# Editing a minibinder against a Thermococcus enzyme

The target was gamma-glutamylcyclotransferase from Thermococcus, possibly a single domain of it.

Target sequence: MVMKIAVYSTLRKGKPLHGYLRDGKFLGEEWIEGYDLYVDVLPYAVKGKRRLKVEVYEVSRETFEEINHMEVNAGYKPVEVDTRFDRTILWKWGA

Starting binder sequence: LKFGEEVELFRSKNLRIFMTPLSKSEMEVNGKKYLAFLLRIRVVERDSSGKIRVERYPIAVAVEDSSELVDKMRSLAKKHGPNLKKAFAIH

A model of the two together, with the target as the first chain:
Amino acid sequence: MVMKIAVYSTLRKGKPLHGYLRDGKFLGEEWIEGYDLYVDVLPYAVKGKRRLKVEVYEVSRETFEEINHMEVNAGYKPVEVDTRFDRTILWKWGA
Amino acid sequence: LKFGEEVELFRSKNLRIFMTPLSKSEMEVNGKKYLAFLLRIRVVERDSSGKIRVERYPIAVAVEDSSELVDKMRSLAKKHGPNLKKAFAIH
Repeated sequence: MVMKIAVYSTLRKGKPLHGYLRDGKFLGEEWIEGYDLYVDVLPYAVKGKRRLKVEVYEVSRETFEEINHMEVNAGYKPVEVDTRFDRTILWKWGA
Repeated sequence: LKFGEEVELFRSKNLRIFMTPLSKSEMEVNGKKYLAFLLRIRVVERDSSGKIRVERYPIAVAVEDSSELVDKMRSLAKKHGPNLKKAFAIH
């Protein structure tokens, strides 16, 4: 069973934590609407009025659940976003 | 700052926190450039019975310049203590 995720910070290709996507298949890059990007400890996305450039990956359920556990534990929320790959999950800050 | 060399971030009676910088990457957000460091964190905690527990985990952190890394991580370790892991996400 595979899940599609959109990443925009340290999980991106060439970034420090990309290794968490070790079983993932790169599907493409895409601009999604409705998110602003800020930097504090790391880059993070907040629902807003701008566009956010993402890399979309197809990952195993096990990889998805590992990433989601870390994100939710840090206070981020998984949300569905529209991409040309349909049901894609992105982690955002806030409600 | 030397890659592979452990740096102490925080020390108290029952808690010590260390980092080891492993690598860095360039990252751009809204036209501004950052360095994203991969760090291995080591947390050493003594419980009320005197038993020592050690936890190790990777994190990433963004700074504008390499010279900022140690101070930024010491500040975060002091602020979050044993909960430092929860201050980091990976998206």

All structures and binding effects here were computed rather than measured, and the predictions may be mistaken.

## Trial 1: positions 34 and 62

With binder tyrosine 34 changed to lysine and alanine 62 to valine, predicted engagement of the target waned. In the starting design, which served as the first reference, Tyr34 on strand 3 lay against target Val39, and Ala62 on strand 4 made a backbone-to-backbone hydrogen bond with target Val41. The variant could not be placed reliably, so its contacts were unknown. Lysine may have been a poor partner for a nonpolar valine, or the branched Val62 may have crowded the backbone pairing.

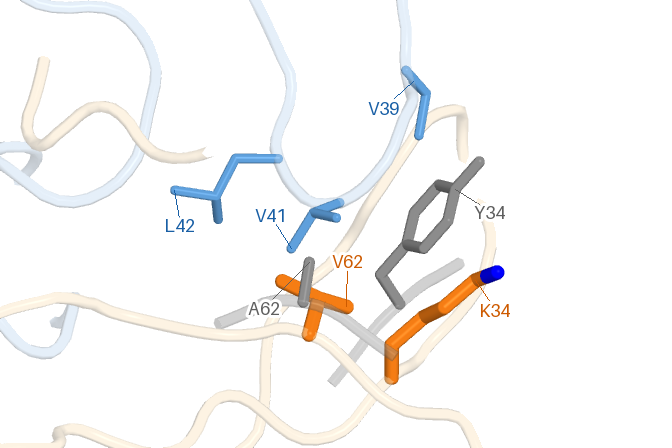
Binder alanine 62 to valine and tyrosine 34 to lysine near target Val39, Val41 and Leu42, with old side chains gray, new ones orange and target residues blue. In every panel, a dashed line is a polar contact in that particular model; a bond that most other predictions lack is treated as absent in the text.

## Trial 2: positions 38, 72 and 86

Changing binder leucine 38 to isoleucine, lysine 72 to glycine and lysine 86 to leucine was expected to weaken binding. In the reference, Leu38 on strand 3 rested on target Pro16, Lys72 on helix 1 hydrogen-bonded to the backbone of target Asp40, and the loop residue Lys86 leaned on target Asn73. No dependable complex emerged. Glycine cannot supply a side-chain hydrogen bond and tends to destabilize helices, making it a plausible but unproven culprit.

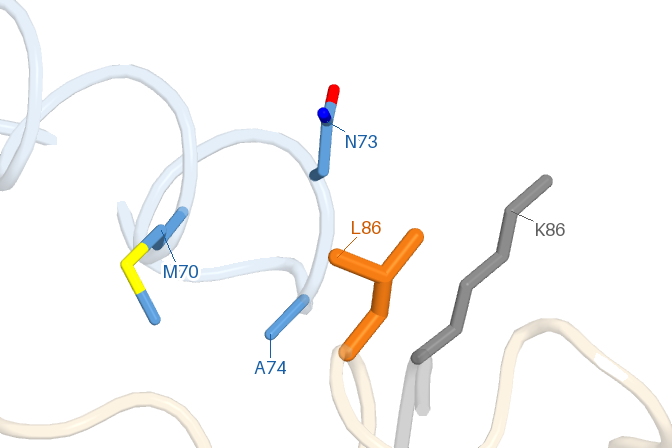
Binder lysine 86 to leucine near target Met70, Asn73 and Ala74.

## Trial 3: position 38

For binder leucine 38 to glycine, computed binding strength seemed higher than for the reference, and the variant became the new reference. Where leucine had rested on target Pro16, glycine only grazed it, and binder Ser25 lost its hydrogen bond to the backbone of target Gly14. These losses did not explain the gain. Removing bulk may have let the binder's sheet settle more comfortably over that target loop.

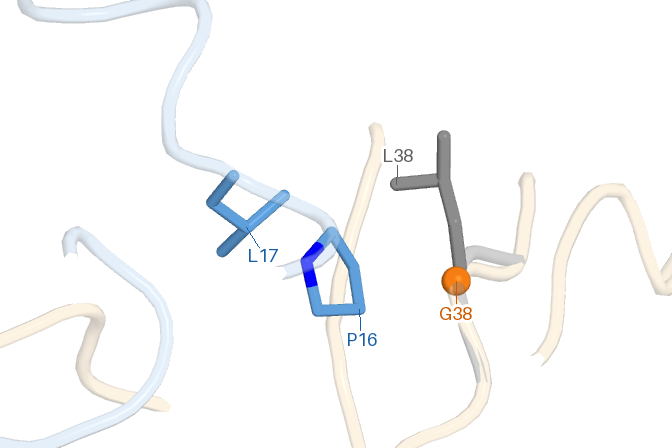
Binder leucine 38 to glycine near target Pro16 and Leu17.

## Trial 4: positions 34, 36 and 37

In the predictions, binder tyrosine 34 to alanine, alanine 36 to tryptophan and phenylalanine 37 to methionine appeared to compromise binding severely. All three lay on strand 3, where Tyr34 had covered target Val39, Ala36 had met target Pro16, and Phe37 had brushed the same proline. The variant's position on the target was uncertain. Alanine probably left Val39 uncovered, and tryptophan may have been too large for the space beside Pro16.

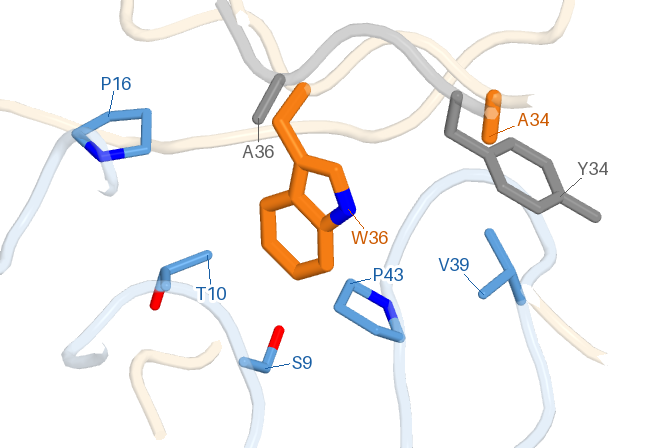
Binder alanine 36 to tryptophan and tyrosine 34 to alanine near target Thr10, Pro16, Val39 and Pro43.

## Trial 5: positions 36, 61 and 88

After binder alanine 36 to aspartate, valine 61 to alanine and phenylalanine 88 to glycine, modelled engagement fell sharply. Val61 on strand 4 and the loop residue Phe88 had both pressed against target Val41, while Ala36 faced target Pro16. No trustworthy arrangement was found. The edits stripped nonpolar surface from around Val41 and put a charge beside a proline ring, either of which could have been costly.

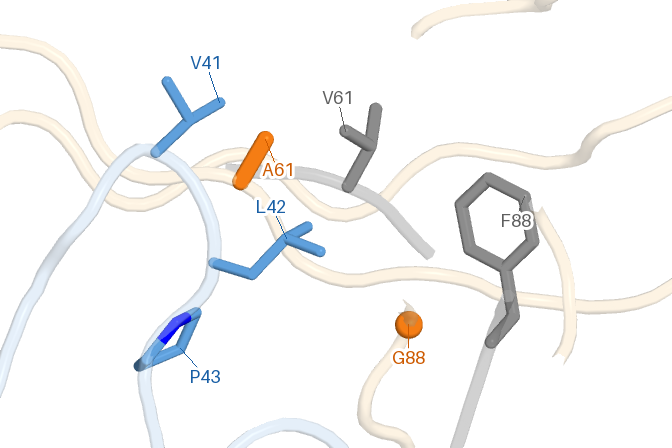
Binder phenylalanine 88 to glycine and valine 61 to alanine near target Val41, Leu42 and Pro43.

## Trial 6: position 62

Binder alanine 62 to lysine was expected to weaken binding greatly. Ala62 had paired its backbone with target Val41, and the lysine variant could not be positioned with confidence. Backbone pairing draws two chains close together and can leave little room for side chains. This single edit suggested that position 62 needed to stay small, a reading consistent with the valine in trial 1.

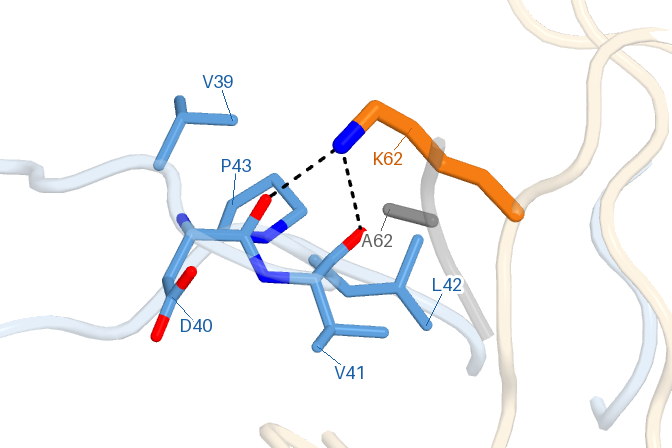
Binder alanine 62 to lysine near target Val39, Asp40, Val41, Leu42 and Pro43.

## Trial 7: positions 29, 37 and 90

With binder valine 29 to tryptophan, phenylalanine 37 to isoleucine and isoleucine 90 to valine, predicted binding strength seemed far below that of the reference. Val29 on strand 2 had fitted against target Leu37, Val39 and Pro43, and Phe37 had skimmed target Pro16. Ile90, in the binder's tail, had combined backbone hydrogen bonds with side-chain contacts to target Leu11, Leu17, Tyr20, Ile67 and Met70. The new complex was too uncertain to interpret. Tryptophan was the most drastic change in size and may have overfilled its site, but no edit was isolated.

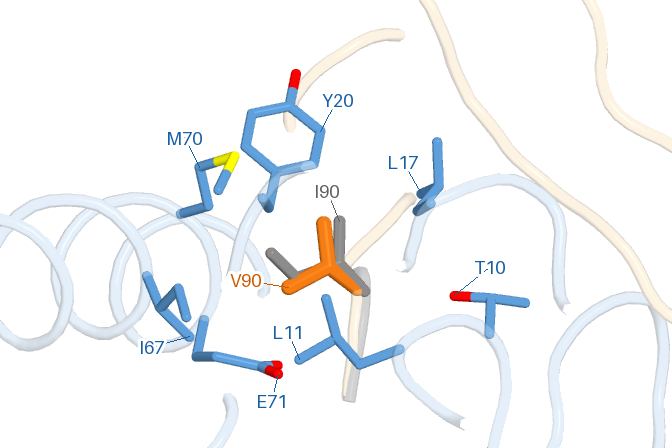
Binder isoleucine 90 to valine near target Leu11, Leu17, Tyr20, Ile67 and Met70.

## Trial 8: position 60

According to the calculations, binder alanine 60 to proline appeared to damage binding badly. Ala60 on strand 4 had nestled against target Thr10, Pro16 and Leu17, whereas the variant had no well-defined placement. Proline lacks a backbone amide hydrogen and fits poorly within a sheet, so it probably distorted the strand that also carried binder Val61 and Ala62.

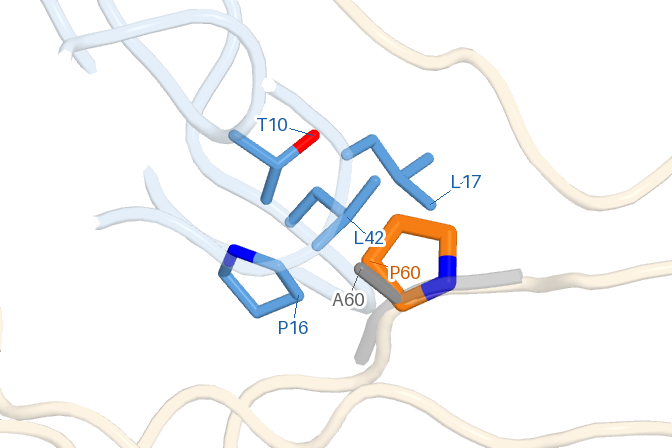
Binder alanine 60 to proline near target Thr10, Pro16, Leu17 and Leu42.

## Trial 9: positions 27 and 37

Predicted engagement declined with binder methionine 27 to glutamate and phenylalanine 37 to tyrosine. Met27 on strand 2 had lain along target Lys15 and Pro43, while Phe37 had made only glancing contact with target Pro16. The model offered no reliable view of the new contacts. A nearby lysine might seem to invite glutamate, but much of a lysine side chain is hydrocarbon, and methionine may have suited that surface and the proline better.

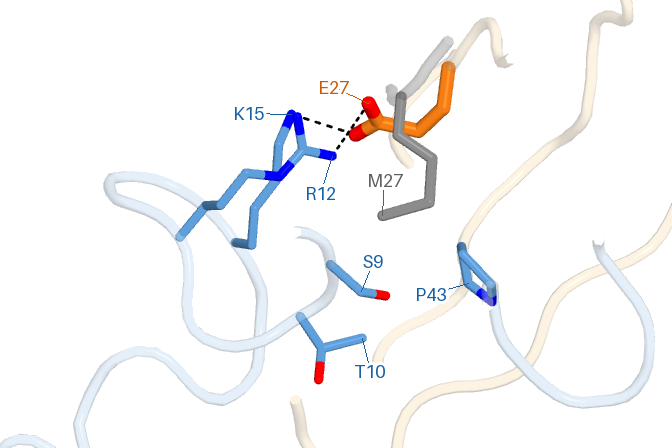
Binder methionine 27 to glutamate near target Arg12, Lys15 and Pro43.

## Trial 10: position 34

Binder tyrosine 34 to valine was expected to reduce binding. Tyrosine had reached target Val39, but valine kept no lasting contact with the target, and binder Val61 also lost its contact with target Val41. Being nonpolar was apparently not enough at this position, where the length and breadth of the ring seemed to matter.

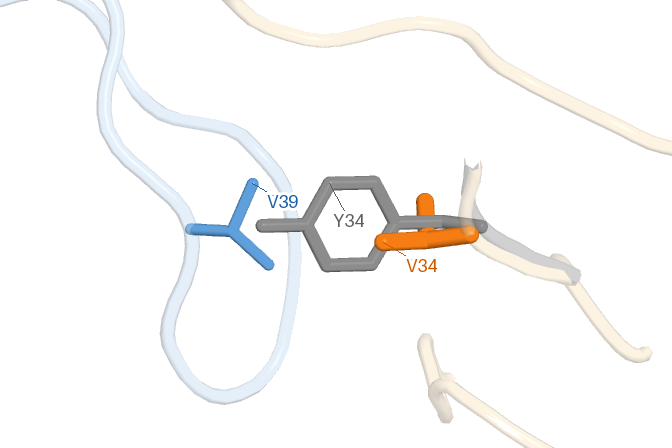
Binder tyrosine 34 to valine near target Val39.

## Trial 11: positions 36, 59 and 87

For binder alanine 36 to isoleucine, isoleucine 59 to threonine and alanine 87 to valine, modelled binding strength seemed far higher than for the reference, and all three edits were carried forward. Ile36 kept alanine's contact with target Pro16 and extended to target Pro43. In the tail, Val87 sat against target Val41, which alanine had scarcely reached. Position 59 on strand 4 stayed in marginal contact with target Leu17. Elsewhere, binder His91 gained contact with target Tyr44, while binder Val29 lost target Pro43.

Modest nonpolar growth at positions 36 and 87 probably filled gaps, although the credit could not be divided. That reading also fitted the earlier variants at position 36, where tryptophan offered much more bulk and aspartate a charge.

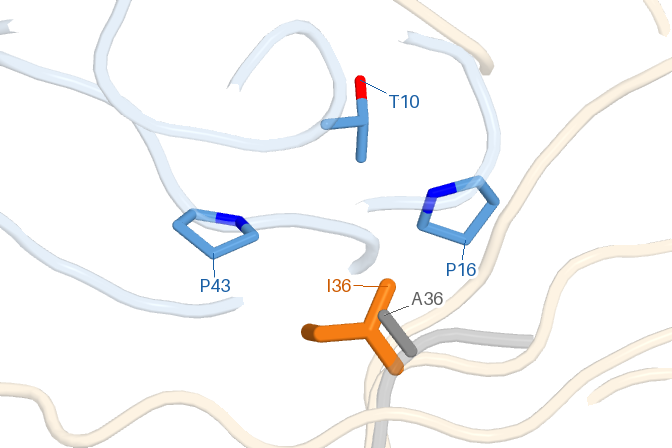
Binder alanine 36 to isoleucine near target Thr10, Pro16 and Pro43.

## Trial 12: position 25

In the predictions, binder serine 25 to threonine appeared to be neutral, and it was not kept. Both side chains, on strand 2, only skirted target Gly14, Lys15 and Pro16. The added methyl group found no substantial new contact, as might be expected at the rim of an interface.

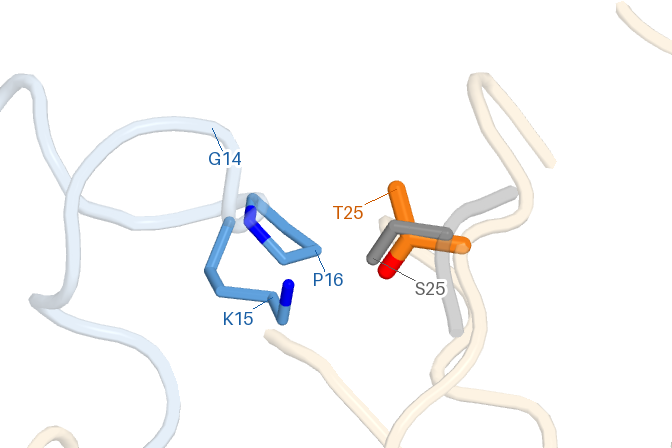
Binder serine 25 to threonine near target Gly14, Lys15 and Pro16.

## Trial 13: positions 29 and 87

With binder valine 29 to leucine and valine 87 to leucine, computed engagement diminished. Leu29 retained target Leu37 and Val39 and added Pro43, and the backbone of binder Ile90 gained a hydrogen bond to target Glu71. Leu87, however, made only faint contact with target Val41, where valine had sat firmly. The loosening at Val41 may have outweighed those gains, or the larger Leu29 may have strained the fit.

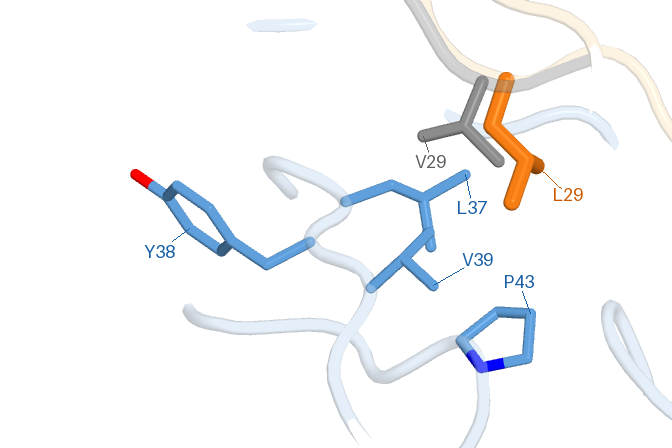
Binder valine 29 to leucine near target Leu37, Tyr38, Val39 and Pro43.

## Trial 14: positions 7, 27 and 58

Binder valine 7 to isoleucine, methionine 27 to glutamate and proline 58 to glutamate were together expected to weaken binding. Position 7 on strand 1 had no persistent target contact in either form. Glu27 formed a salt bridge with target Arg12 but gave up methionine's contacts with target Ser9, Lys15 and Pro43. On strand 4, Pro58 had rested against target Tyr20, whereas Glu58 merely brushed it and target Leu17. Binder His91 also lost target Tyr44.

A salt bridge must repay the cost of pulling charged groups from water, and this one apparently did not offset the lost packing. The result echoed trial 9, though Glu27 was never tested alone.

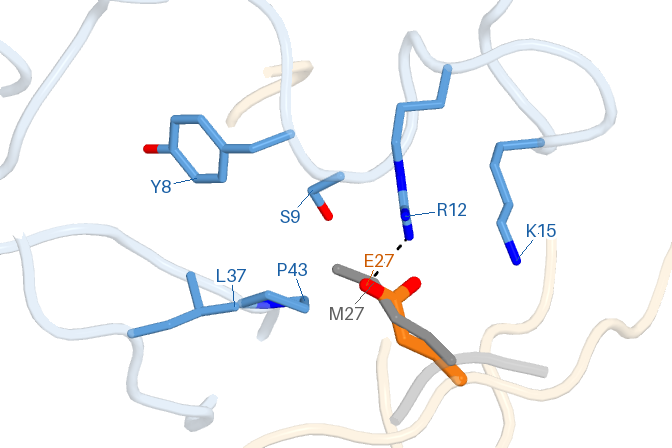
Binder methionine 27 to glutamate near target Ser9, Arg12, Lys15 and Pro43.

## Trial 15: position 80

For binder histidine 80 to tyrosine, predicted binding strength seemed level with the reference, which stayed in place. Neither residue at this helix 1 position held contact with the target, so exchanging one ring for another probably had little to act on.

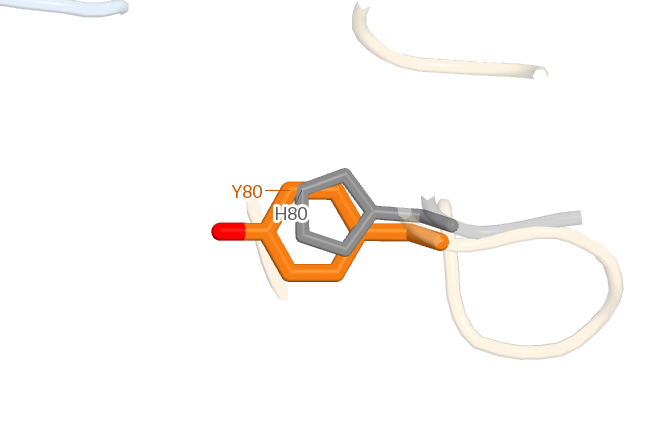
Binder histidine 80 to tyrosine, with no target residue close enough to draw.

## Trial 16: position 43

According to the calculations, binder valine 43 to glutamine appeared to compromise binding. Neither side chain had a sustained contact with the target, so the interface offered no explanation. Valine favors strands more than glutamine does, and the edit may have unsettled strand 3 of the binder itself.

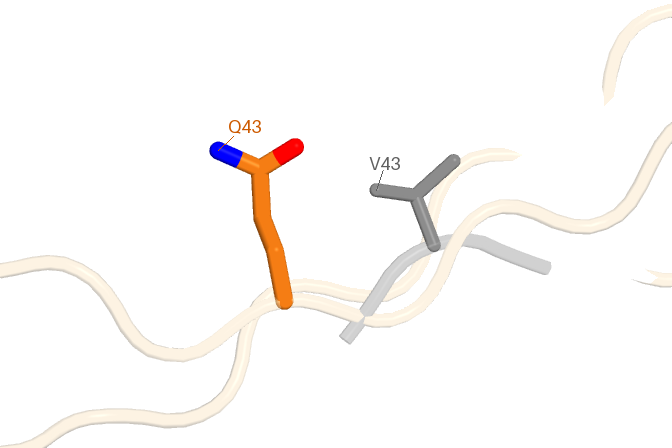
Binder valine 43 to glutamine, with the old binder laid onto the new pose and no target residue close enough to draw.

## Trial 17: positions 34, 76 and 89

Modelled engagement dropped steeply with binder tyrosine 34 to methionine, leucine 76 to phenylalanine and alanine 89 to isoleucine. Met34 hardly reached target Val39, which tyrosine had covered. On helix 1, Phe76 met target Val41 as leucine had. In the tail, Ile89 kept alanine's contact with target Tyr76 and added target Leu42 and Tyr44, while binder Val29 regained target Pro43.

The added contacts therefore did not make a better design. Losing Tyr34 probably contributed, as in trial 10, and the larger side chains at positions 76 and 89 may have crowded the interface.

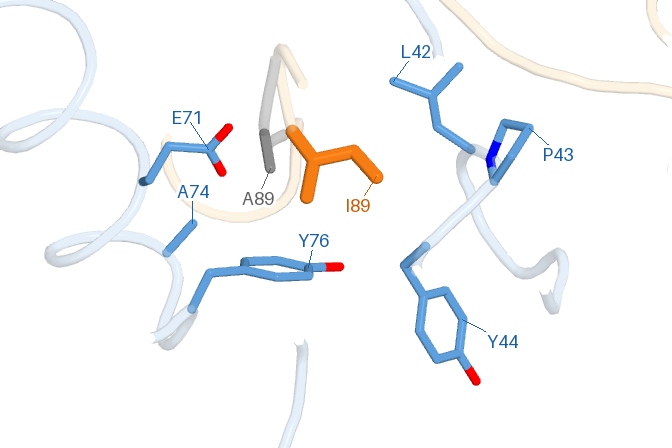
Binder alanine 89 to isoleucine near target Leu42, Tyr44 and Tyr76.

## Trial 18: positions 73 and 90

Binder methionine 73 to leucine and isoleucine 90 to alanine were expected to improve binding, and both were kept. Position 73 on helix 1 made no regular target contact before or after. Ala90 gave up target Tyr20 and Ile67 but stayed against Leu11, Leu17 and Met70. Its backbone, previously hydrogen-bonded to target Thr10, now also bonded to target Ser9 and Glu71 and paired with the Thr10 backbone. Binder Val29 recovered target Pro43.

The smaller, unbranched side chain may have let the tail seat closer to these polar groups. Valine in trial 7 was also smaller than isoleucine, but it remained branched and came with other edits. Leu73 could equally have helped through the binder's fold.

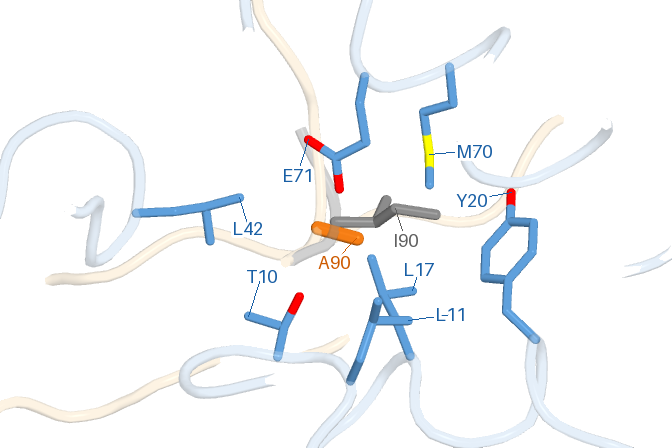
Binder isoleucine 90 to alanine near target Thr10, Leu11, Leu17, Tyr20, Met70 and Glu71.

## The final design

The trial 18 variant was the best overall, with a confidently modelled interface and predicted binding far better than that of the starting design. It carried leucine 38 to glycine, alanine 36 to isoleucine, isoleucine 59 to threonine, alanine 87 to valine, methionine 73 to leucine and isoleucine 90 to alanine.

Final binder sequence: LKFGEEVELFRSKNLRIFMTPLSKSEMEVNGKKYLIFGLRIRVVERDSSGKIRVERYPTAVAVEDSSELVDKLRSLAKKHGPNLKKVFAAH

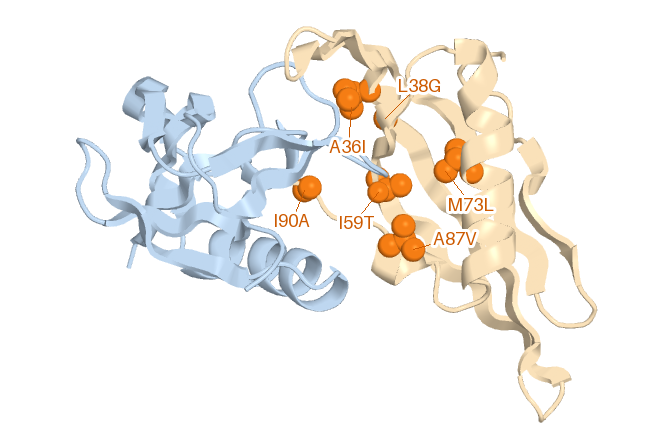
The whole final complex, with the target pale blue, the binder pale orange and side chains that differ from the start as orange spheres.

## What this target wants from a binder

The predictions favored closely fitted nonpolar side chains around a set of backbone hydrogen bonds. At target Val41, that meant a small binder Ala62 for backbone pairing, with Leu76, Val87 and Phe88 packed nearby and Lys72 bonding to the backbone of target Asp40. The target surface formed by Leu37, Val39 and Pro43 suited binder Met27, Val29 and the aromatic Tyr34. Around target Pro16, the preferred binder combination was a medium-sized Ile36, a small Ala60 and no side chain at position 38.

In the binder's tail, the models favored small Ala89 and Ala90 ahead of His91. That histidine, never edited, hydrogen-bonded with target Tyr8, Ser9, Pro43 and Glu71 and lay against target Tyr44 and Tyr76.

The clearest predicted liabilities, each tested alone, were lysine at binder position 62, proline at 60, valine at 34 and glutamine at 43. Combined edits also argued, less directly, against tryptophan at 29 or 36, acidic residues at 27, 36 or 58, and stripping side chains from around target Val41. Throughout, the predictions favored a good fit over extra bulk or extra contacts.